The target was a protein from a Marinimicrobia bacterium, annotated as containing an RNA polymerase sigma factor 70 region 4 type 2 domain, and this sequence may be just one domain of it: MAQYVHLDQVPDTGYVETSREKEWRKEEVWAAVGRLPTKQRLVVMMRISQALPFKDIGNILDITEGSAKVNYHHGIKRVKLLLGNNQ

The starting design was a minibinder of 74 residues, folded into three helices: DDDAEDAMDIVVIFFGGASNPGASELVEELIDPLKKLRAVAKSKDNTEASKKKKKKLLEKIDKLLDEIVKAMSQ

Predicted structure:
């Protein structure tokens, strides 16, 4: 677990040496999220903001739990790709 | 174990404090509709009123994301 996930605190330890050390600006992250396809944007936000189980996200979007997981996976990967390539 | 996909760094940036005042306010506006969607999902209510509320909330979130992108692009 030792990754930081705190929205209002510094991370504890551990998982801080990823691409986050490249000083990602908030503006760049939010622009990348906005460029995702609508379903992917919504899945990412529901998962991250409200910690909704993928089952519940699927029910909200009228898709399967597995489809919600795939959309989340693709959304996160695309955000990272967009942020990594913007420099 | 793709914990980079659970995206603690993305979560922090996505909902963290903002250096752009306009986008920060828009990000805060996302919280309410997302919390309401969570409540709708937990209720398991399938009435027409619940479905309409869910659709409205999704449309609001989608619109707010577009506005955030615009604010970040200047």
């Amino acid at each position: 677990m030792a990754q930081y996930v705190h929205l209002d605190q510094v991370p504890d330890t551990g998982y801080v040496e990823t691409s986050r050390e490249k000083e990602w600006r908030k503006e760049e992250v939010w622009a990348a999220v906005g460029r995702l396809p609508t379903k992917q944007r919504l899945v990412v936000m529901m998962r991250i903001s409200q910690a909704l189980p993928f089952k519940d996200i699927g029910n909200i979007l009228d898709i399967t739990e597995g489809s919600a997981k795939v959309n989340y996976h693709h959304g996160i990967k695309r955000v990272k790709l967009l942020l990594g390539n913007n420099q | 174990d793709d914990d980079a996909e659970d995206a603690m760094d993305i979560v922090v940036i996505f909902f963290g404090g903002a250096s752009n005042p306009g986008a920060s306010e828009l990000v805060e506006e996302l919280i309410d509709p997302l919390k309401k969607l969570r409540a709708v999902a937990k209720s398991k209510d399938n009435t027409e009123a619940s479905k309409k509320k869910k659709k409205k909330l999704l449309e609001k979130i989608d619109k707010l994301l577009d506005e955030i992108v615009k604010a970040m692009s200047q």

All the structures and outcomes here came from computer prediction, and none was measured at the bench.

The site was mostly helical. Toward one end, the binder's Phe14, Val27 and Ile68 gathered around the target's Trp30, with the target's Lys26 and Glu27 nearby. Further along, the binder's second and third helices laid leucines against a nonpolar patch formed by the target's Leu42, Met45, Met46, Ile60 and Leu61. Beside that patch, the target's Arg41 formed salt bridges with the binder's Asp62 and Asp66.

Each variant was built on the running best and compared with it. Edited positions always belong to the binder.

## Positions 38 and 72

We begin with lysine in place of Arg38 and glutamine in place of Met72. Predicted affinity increased, and this variant became the running best.

Lys38 did what the arginine had done, hydrogen bonding to the backbone of the target's Gln50 and resting against Gln50 and Leu52. Met72 had touched the target's Lys26, Glu27 and Trp30, whereas Gln72 lay against Glu27 and Ala31. A neutral, polar side chain may suit that partly charged surface. But the binder also shifted, bringing its Phe14 to the target's Val29 and its Phe15 to Met45, and neither edit could be credited alone.

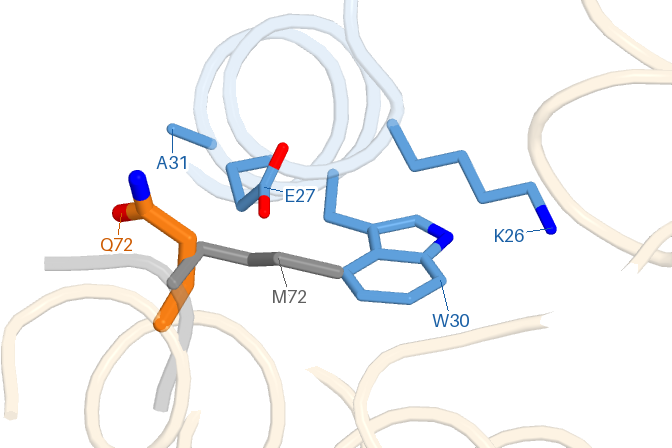
Glutamine in place of Met72, near the target's Lys26, Glu27, Trp30 and Ala31, with the old side chain gray, the new one orange and target residues blue. Dashes in these pictures mark polar contacts in a single prediction; the discussion ignores those that don't recur across predictions.

## Position 41

Next came tyrosine in place of Ala41. By the model, this variant was far less likely to bind, and it was dropped.

Ala41, on the second helix, had sat against the target's Asp56 and Ile60. With tyrosine there, the model could not place the binder reliably. The likely explanation was space: where a methyl group already reaches the target, an aromatic ring may hold the two surfaces apart.

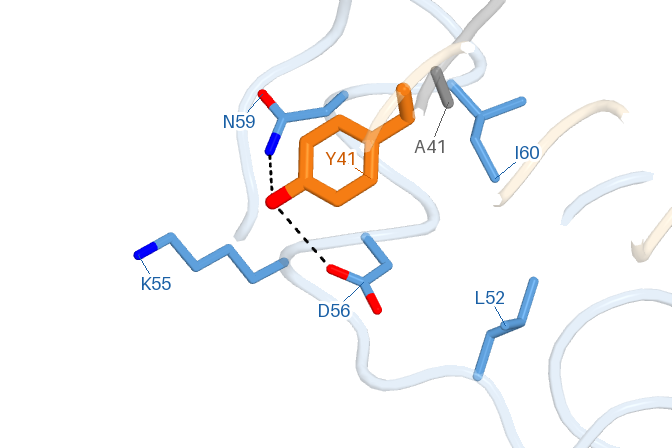
Tyrosine in place of Ala41, with the target's Leu52, Lys55, Asp56, Asn59 and Ile60.

## Positions 38 and 62

With arginine in place of Lys38 and serine in place of Asp62, computed binding fell sharply. Neither edit was kept.

No trustworthy arrangement of the complex emerged. Arginine had already reached the target's Gln50 and Leu52 in the starting design, so suspicion fell more on the serine. Asp62 had held the target's Arg41 through a salt bridge and a backbone hydrogen bond, and a short, uncharged serine cannot form a salt bridge. That edit was never tested alone, however.

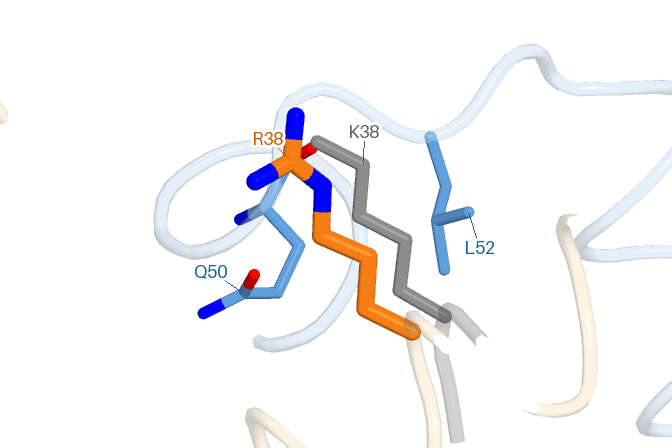
Arginine in place of Lys38, with the variant laid onto the earlier design's pose beside the target's Gln50 and Leu52.

## Position 6

Tyrosine in place of Asp6 left predicted affinity about the same, so the running best stood.

The aspartate, on the first helix, had formed a salt bridge with the target's Lys80. The tyrosine lay against Ile76 instead, and the binder moved, gaining some contacts while its Phe14 lost touch with the target's Val29. Nonpolar packing may have made up for the charge pair, which was evidently dispensable in the model.

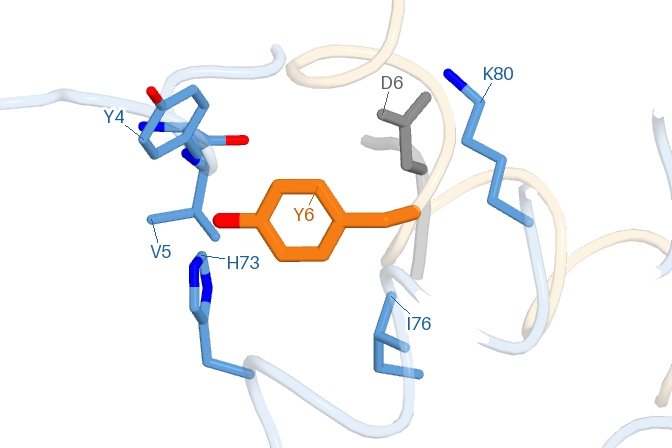
Tyrosine in place of Asp6, with the old binder laid onto the new pose near the target's His73, Ile76 and Lys80.

## Positions 7 and 62

The next variant carried valine in place of Ala7 and glutamate in place of Asp62. It was predicted to bind more weakly and was set aside.

Val7 settled against the target's Tyr72, which the alanine had only grazed. Glu62 kept the salt bridge to the target's Arg41 and reached Thr38 and Leu42, but lost the backbone hydrogen bond. Elsewhere, the binder's Leu34 came away from the target's Met45. Perhaps this spot needed aspartate's shorter reach as well as its charge, although the valine could equally have been responsible.

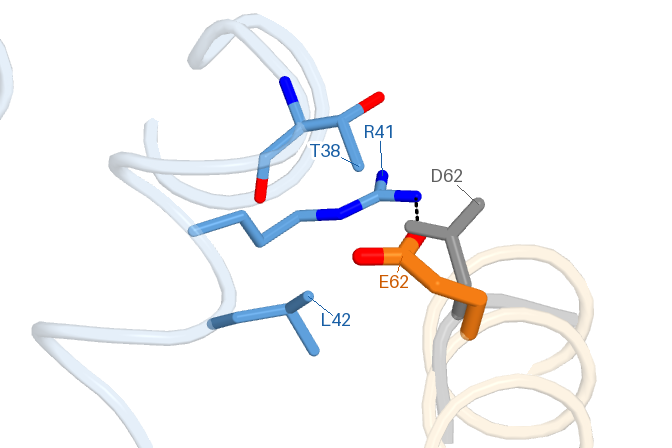
Glutamate in place of Asp62, beside the target's Thr38, Arg41 and Leu42.

## Positions 10 and 65

Leucine in place of Ile10, together with valine in place of Leu65, made little difference to computed binding. The edits were not carried forward.

Position 10 traded the target's Ile76 and Val79 for Ile48, exchanging one nonpolar surface for another. The shorter Val65 still touched the target's Arg41 but no longer reached Met45. Meanwhile, the binder's Leu30 gained contact with the target's Trp30. Gains and losses may simply have balanced.

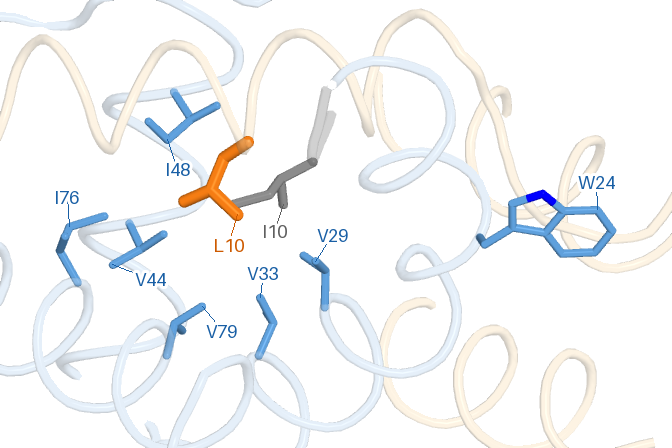
Leucine in place of Ile10, among target residues including Trp24, Ile48, Ile76 and Val79.

## Positions 20 and 23

Then came isoleucine in place of Asn20 and methionine in place of Ala23. Predicted affinity decreased, and the running best stayed.

These positions sit in the first loop and at the start of the second helix, and both original residues had touched the target's Trp30. Ile20 went instead to the target's Trp24 and Glu27, and Met23 also met Glu27. Leaving the tryptophan and crowding a charged residue with nonpolar groups could have been costly, though this variant alone could not establish that.

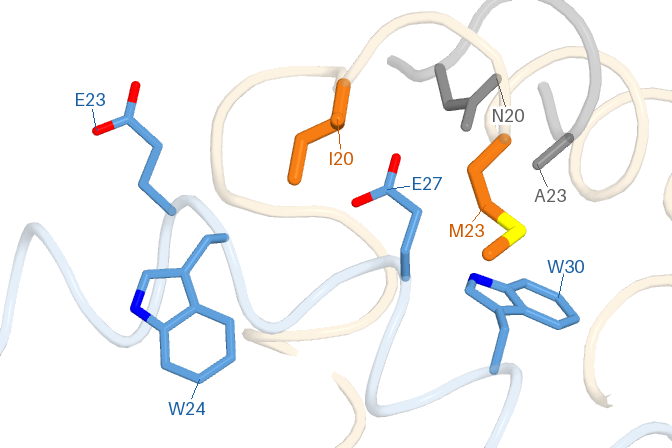
Isoleucine in place of Asn20 and methionine in place of Ala23, with the target's Glu23, Trp24, Glu27 and Trp30.

## Positions 37 and 72

A variant with asparagine in place of Leu37 and aspartate in place of Gln72 was much less likely to bind, by the model, and was discarded.

The prediction no longer settled on a dependable complex, and either edit could explain that. Leu37 had covered the target's Met46 and Ile60, a greasy surface that offers an amide little to hydrogen bond with. Gln72 had lain against the target's Glu27, where an aspartate would bring two negative charges together.

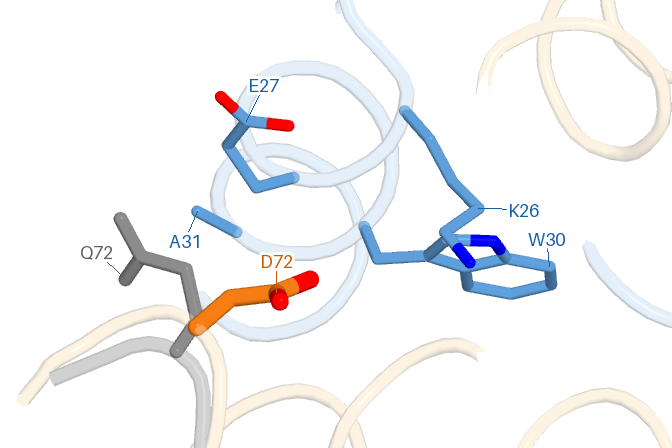
Aspartate in place of Gln72, with the target's Lys26, Glu27, Trp30 and Ala31.

## Positions 34 and 58

Computed binding went down with isoleucine in place of Leu34 and valine in place of Leu58, so both leucines stayed.

Leu34 had spanned the target's Met45, Met46 and Gln50, while Ile34 reached only Met45. Val58 kept the target's Leu42 and picked up Met46, but gave up Ile60 and Leu61. The binder shifted as well. Both replacements were nonpolar, which suggested that shape mattered here: side chains that branch close to the backbone may lack leucine's reach into this patch.

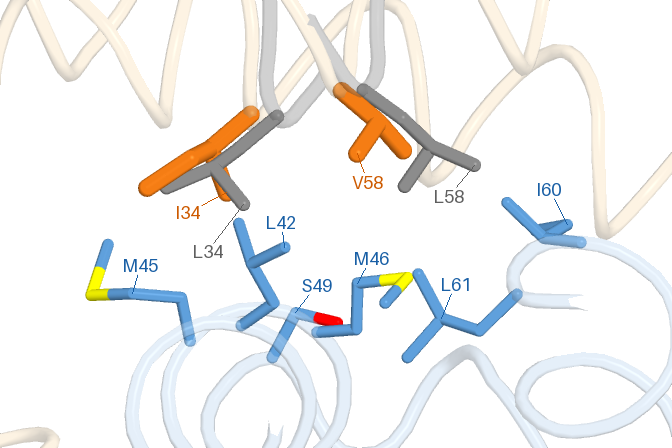
Valine in place of Leu58 and isoleucine in place of Leu34, with the old binder laid onto the new pose by the target's Leu42, Met45, Met46, Ile60 and Leu61.

## Positions 38 and 72 again

This time the edits were methionine in place of Lys38 and isoleucine in place of Gln72. The variant was predicted to bind far more weakly and went no further.

Met38 still lay along the target's Gln50 and Leu52, but lost the hydrogen bond to the Gln50 backbone that both lysine and arginine had supplied. Ile72 touched the target's Glu27 and Trp30, and the binder's Phe14 lost its backbone hydrogen bond to Trp30. Removing two polar side chains from partly polar surroundings was a plausible cause, though their shares could not be separated.

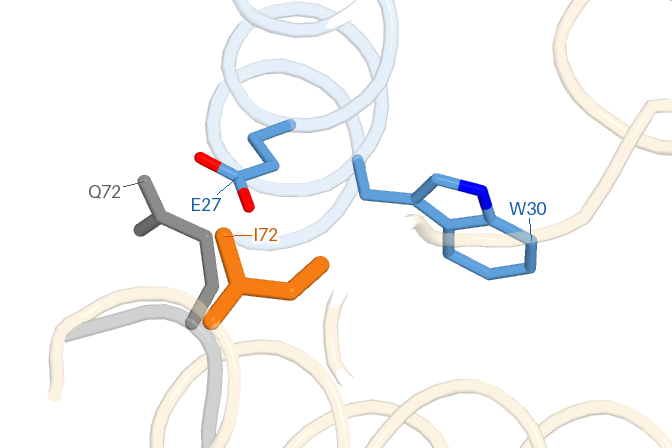
Isoleucine in place of Gln72, with the old binder laid onto the new pose beside the target's Glu27 and Trp30.

## Positions 9 and 14

With asparagine in place of Asp9 and tyrosine in place of Phe14, predicted affinity dropped steeply. The running best was unchanged.

The model found no convincing placement for this variant. Asp9 had only brushed the target's Trp24, whereas Phe14 had nestled among Val29, Trp30, Val33 and Met45. That made the tyrosine the likelier cause, since its hydroxyl would add bulk and polarity in a nonpolar hollow. An effect of the lost charge at position 9 could not be excluded.

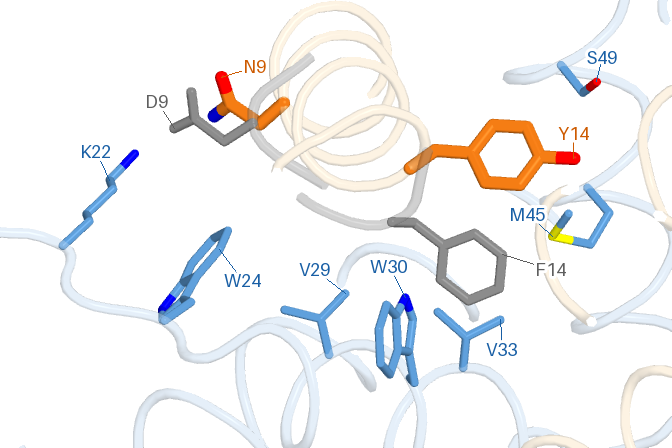
Tyrosine in place of Phe14 and asparagine in place of Asp9, with the variant laid onto the earlier design's pose near the target's Trp24, Val29, Trp30, Val33 and Met45.

## Positions 20 and 23 again

Methionine in place of both Asn20 and Ala23 left computed binding roughly level, and the variant was not adopted.

Again both positions left the target's Trp30 for Glu27, so that move alone could not account for the earlier decline. The two variants differed only at position 20, where methionine made a backbone hydrogen bond to Glu27 as the binder shifted. An unbranched, flexible side chain may have fitted this loop more easily than isoleucine.

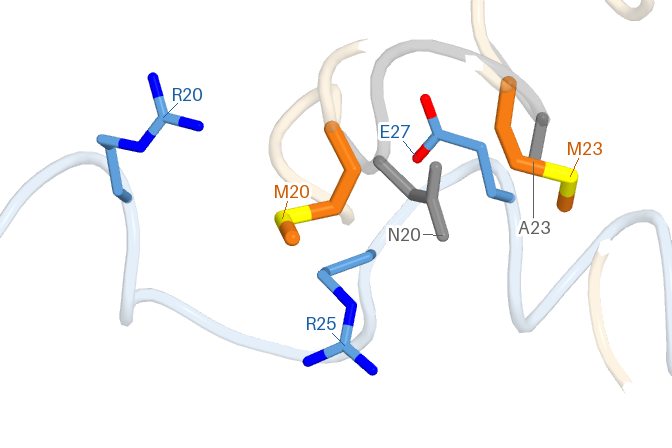
Methionine in place of Asn20 and Ala23, with the old binder laid onto the new pose near the target's Arg20, Arg25 and Glu27.

## Position 69

Threonine in place of Val69 made the design less likely to bind, by the model, so valine was retained.

Both residues rested on the target's Gly34, and the contacts did not explain the difference. Threonine is close to valine in shape but has a hydroxyl instead of one methyl. That polar group may have been poorly satisfied against glycine, which has no side chain to partner it.

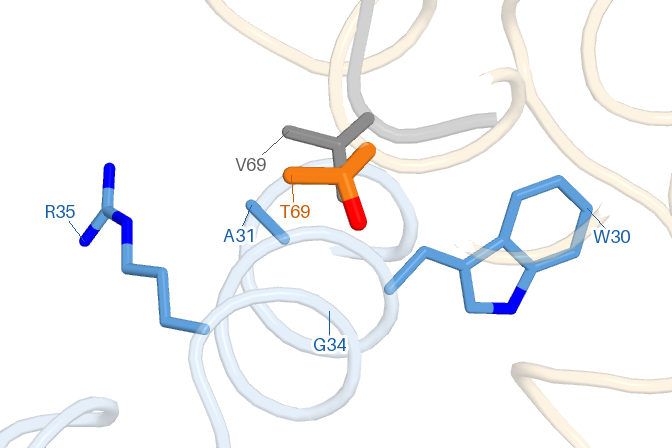
Threonine in place of Val69, with the old binder laid onto the new pose by the target's Trp30, Ala31, Gly34 and Arg35.

## Position 15

With glutamine in place of Phe15, predicted affinity held about steady, and the edit was not kept.

The phenylalanine had touched the target's Met45, Ile48 and Ser49, while the glutamine made no lasting contact. The binder resettled, however, with its Leu30 meeting the target's Trp30 and its Val69 meeting Ala31. Those gains may have compensated. A residue can cover a good deal of surface and still be replaceable.

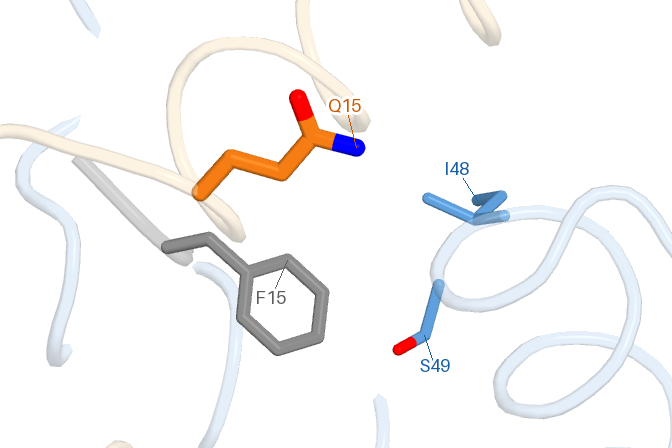
Glutamine in place of Phe15, with the old binder laid onto the new pose beside the target's Ile48 and Ser49.

## Position 27

The variant with isoleucine in place of Val27 was predicted to bind about as tightly as the running best, which remained in place.

The larger side chain kept the target's Trp30 and also reached Lys26 and Glu27. Elsewhere, the binder's Phe15 came away from the target's Met45 and Ile48. There seemed to be room for the extra carbon, but no net benefit.

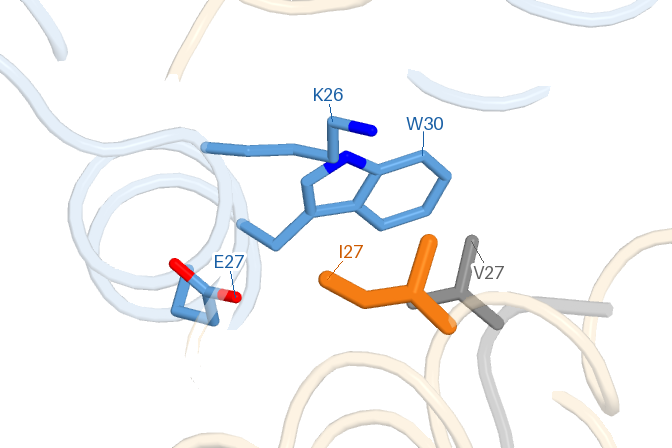
Isoleucine in place of Val27, next to the target's Lys26, Glu27 and Trp30.

## Position 11

Computed binding went up with lysine in place of Val11, and this variant took over as the running best.

Like the valine, the lysine lay against the target's Ile48. The new contacts appeared elsewhere: the binder's Asp3 met the target's His73, its Leu34 met Ser49, and its Lys35 met Gln50. Lysine's long hydrocarbon stem can preserve nonpolar packing while its charged tip stays in water, which may have suited this spot. The gain belonged to this one edit, though its mechanism was uncertain.

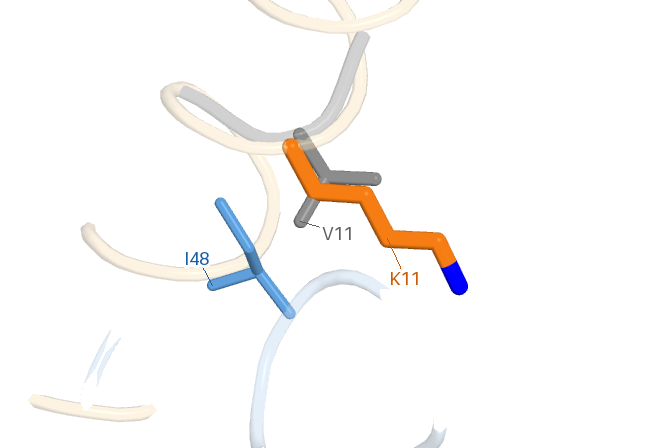
Lysine in place of Val11, against the target's Ile48.

## Positions 14 and 18

On that new background came methionine in place of Phe14 and serine in place of Ala18. The variant was predicted to bind more tightly, and both edits were kept.

Met14 held on to the target's Val29, Trp30 and Val33, and to the backbone hydrogen bond with Trp30, but no longer touched Met45. Ser18 only skimmed the target's Lys26, to which Ala18 had made a backbone hydrogen bond. Nearby, the binder's Lys11 gained a hydrogen bond to the backbone of the target's Ile48, and its Phe15 reached Trp30. A pliable nonpolar side chain at position 14 may have let its neighbours settle, but the serine's contribution could not be separated out.

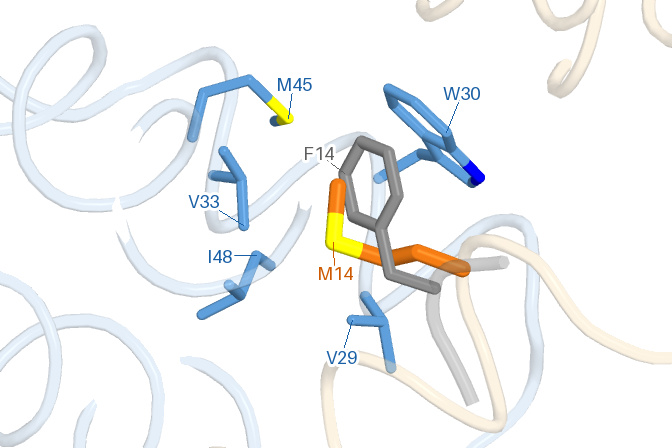
Methionine in place of Phe14, among the target's Val29, Trp30, Val33, Met45 and Ile48.

## The design and its target

That last variant was the best overall: DDDAEDAMDIKVIMFGGSSNPGASELVEELIDPLKKLKAVAKSKDNTEASKKKKKKLLEKIDKLLDEIVKAQSQ

It differed from the start by Lys11, Met14, Ser18, Lys38 and Gln72. Its predicted affinity was far higher, and the model placed its interface with confidence.

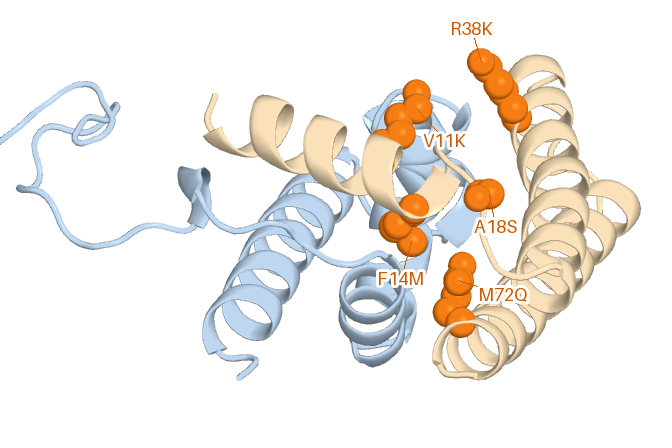
The whole final complex, with the target pale blue, the binder pale orange and the side chains that differ from the start as orange spheres.

So what did this target want from a binder? The predictions favored nonpolar cover on two patches. Around the target's Val29, Trp30 and Val33, that meant the binder's Met14, Val27, Leu30 and Ile68, with valine at position 69 close by. Across the target's Leu42, Met45, Met46, Ile60 and Leu61, it meant leucines at binder positions 34, 37, 58 and 65, with a small alanine at position 41.

Around those patches, the favored designs had Asp62 and Asp66 facing the target's Arg41, lysines at positions 11 and 38 hydrogen bonding to the backbone of the target's Ile48 and Gln50, and a neutral glutamine at position 72 beside the target's Glu27. Binder positions 6, 15 and 27 each tolerated a substitution.

The clearest things to avoid, by the model, were a bulky ring at position 41 and threonine at position 69. Paired edits also argued, less directly, against tyrosine at 14, isoleucine at 20, a polar residue at 37, shorter-reaching branched residues at 34 and 58, aspartate or isoleucine at 72, and giving up either the hydrogen bond at 38 or the aspartate at 62.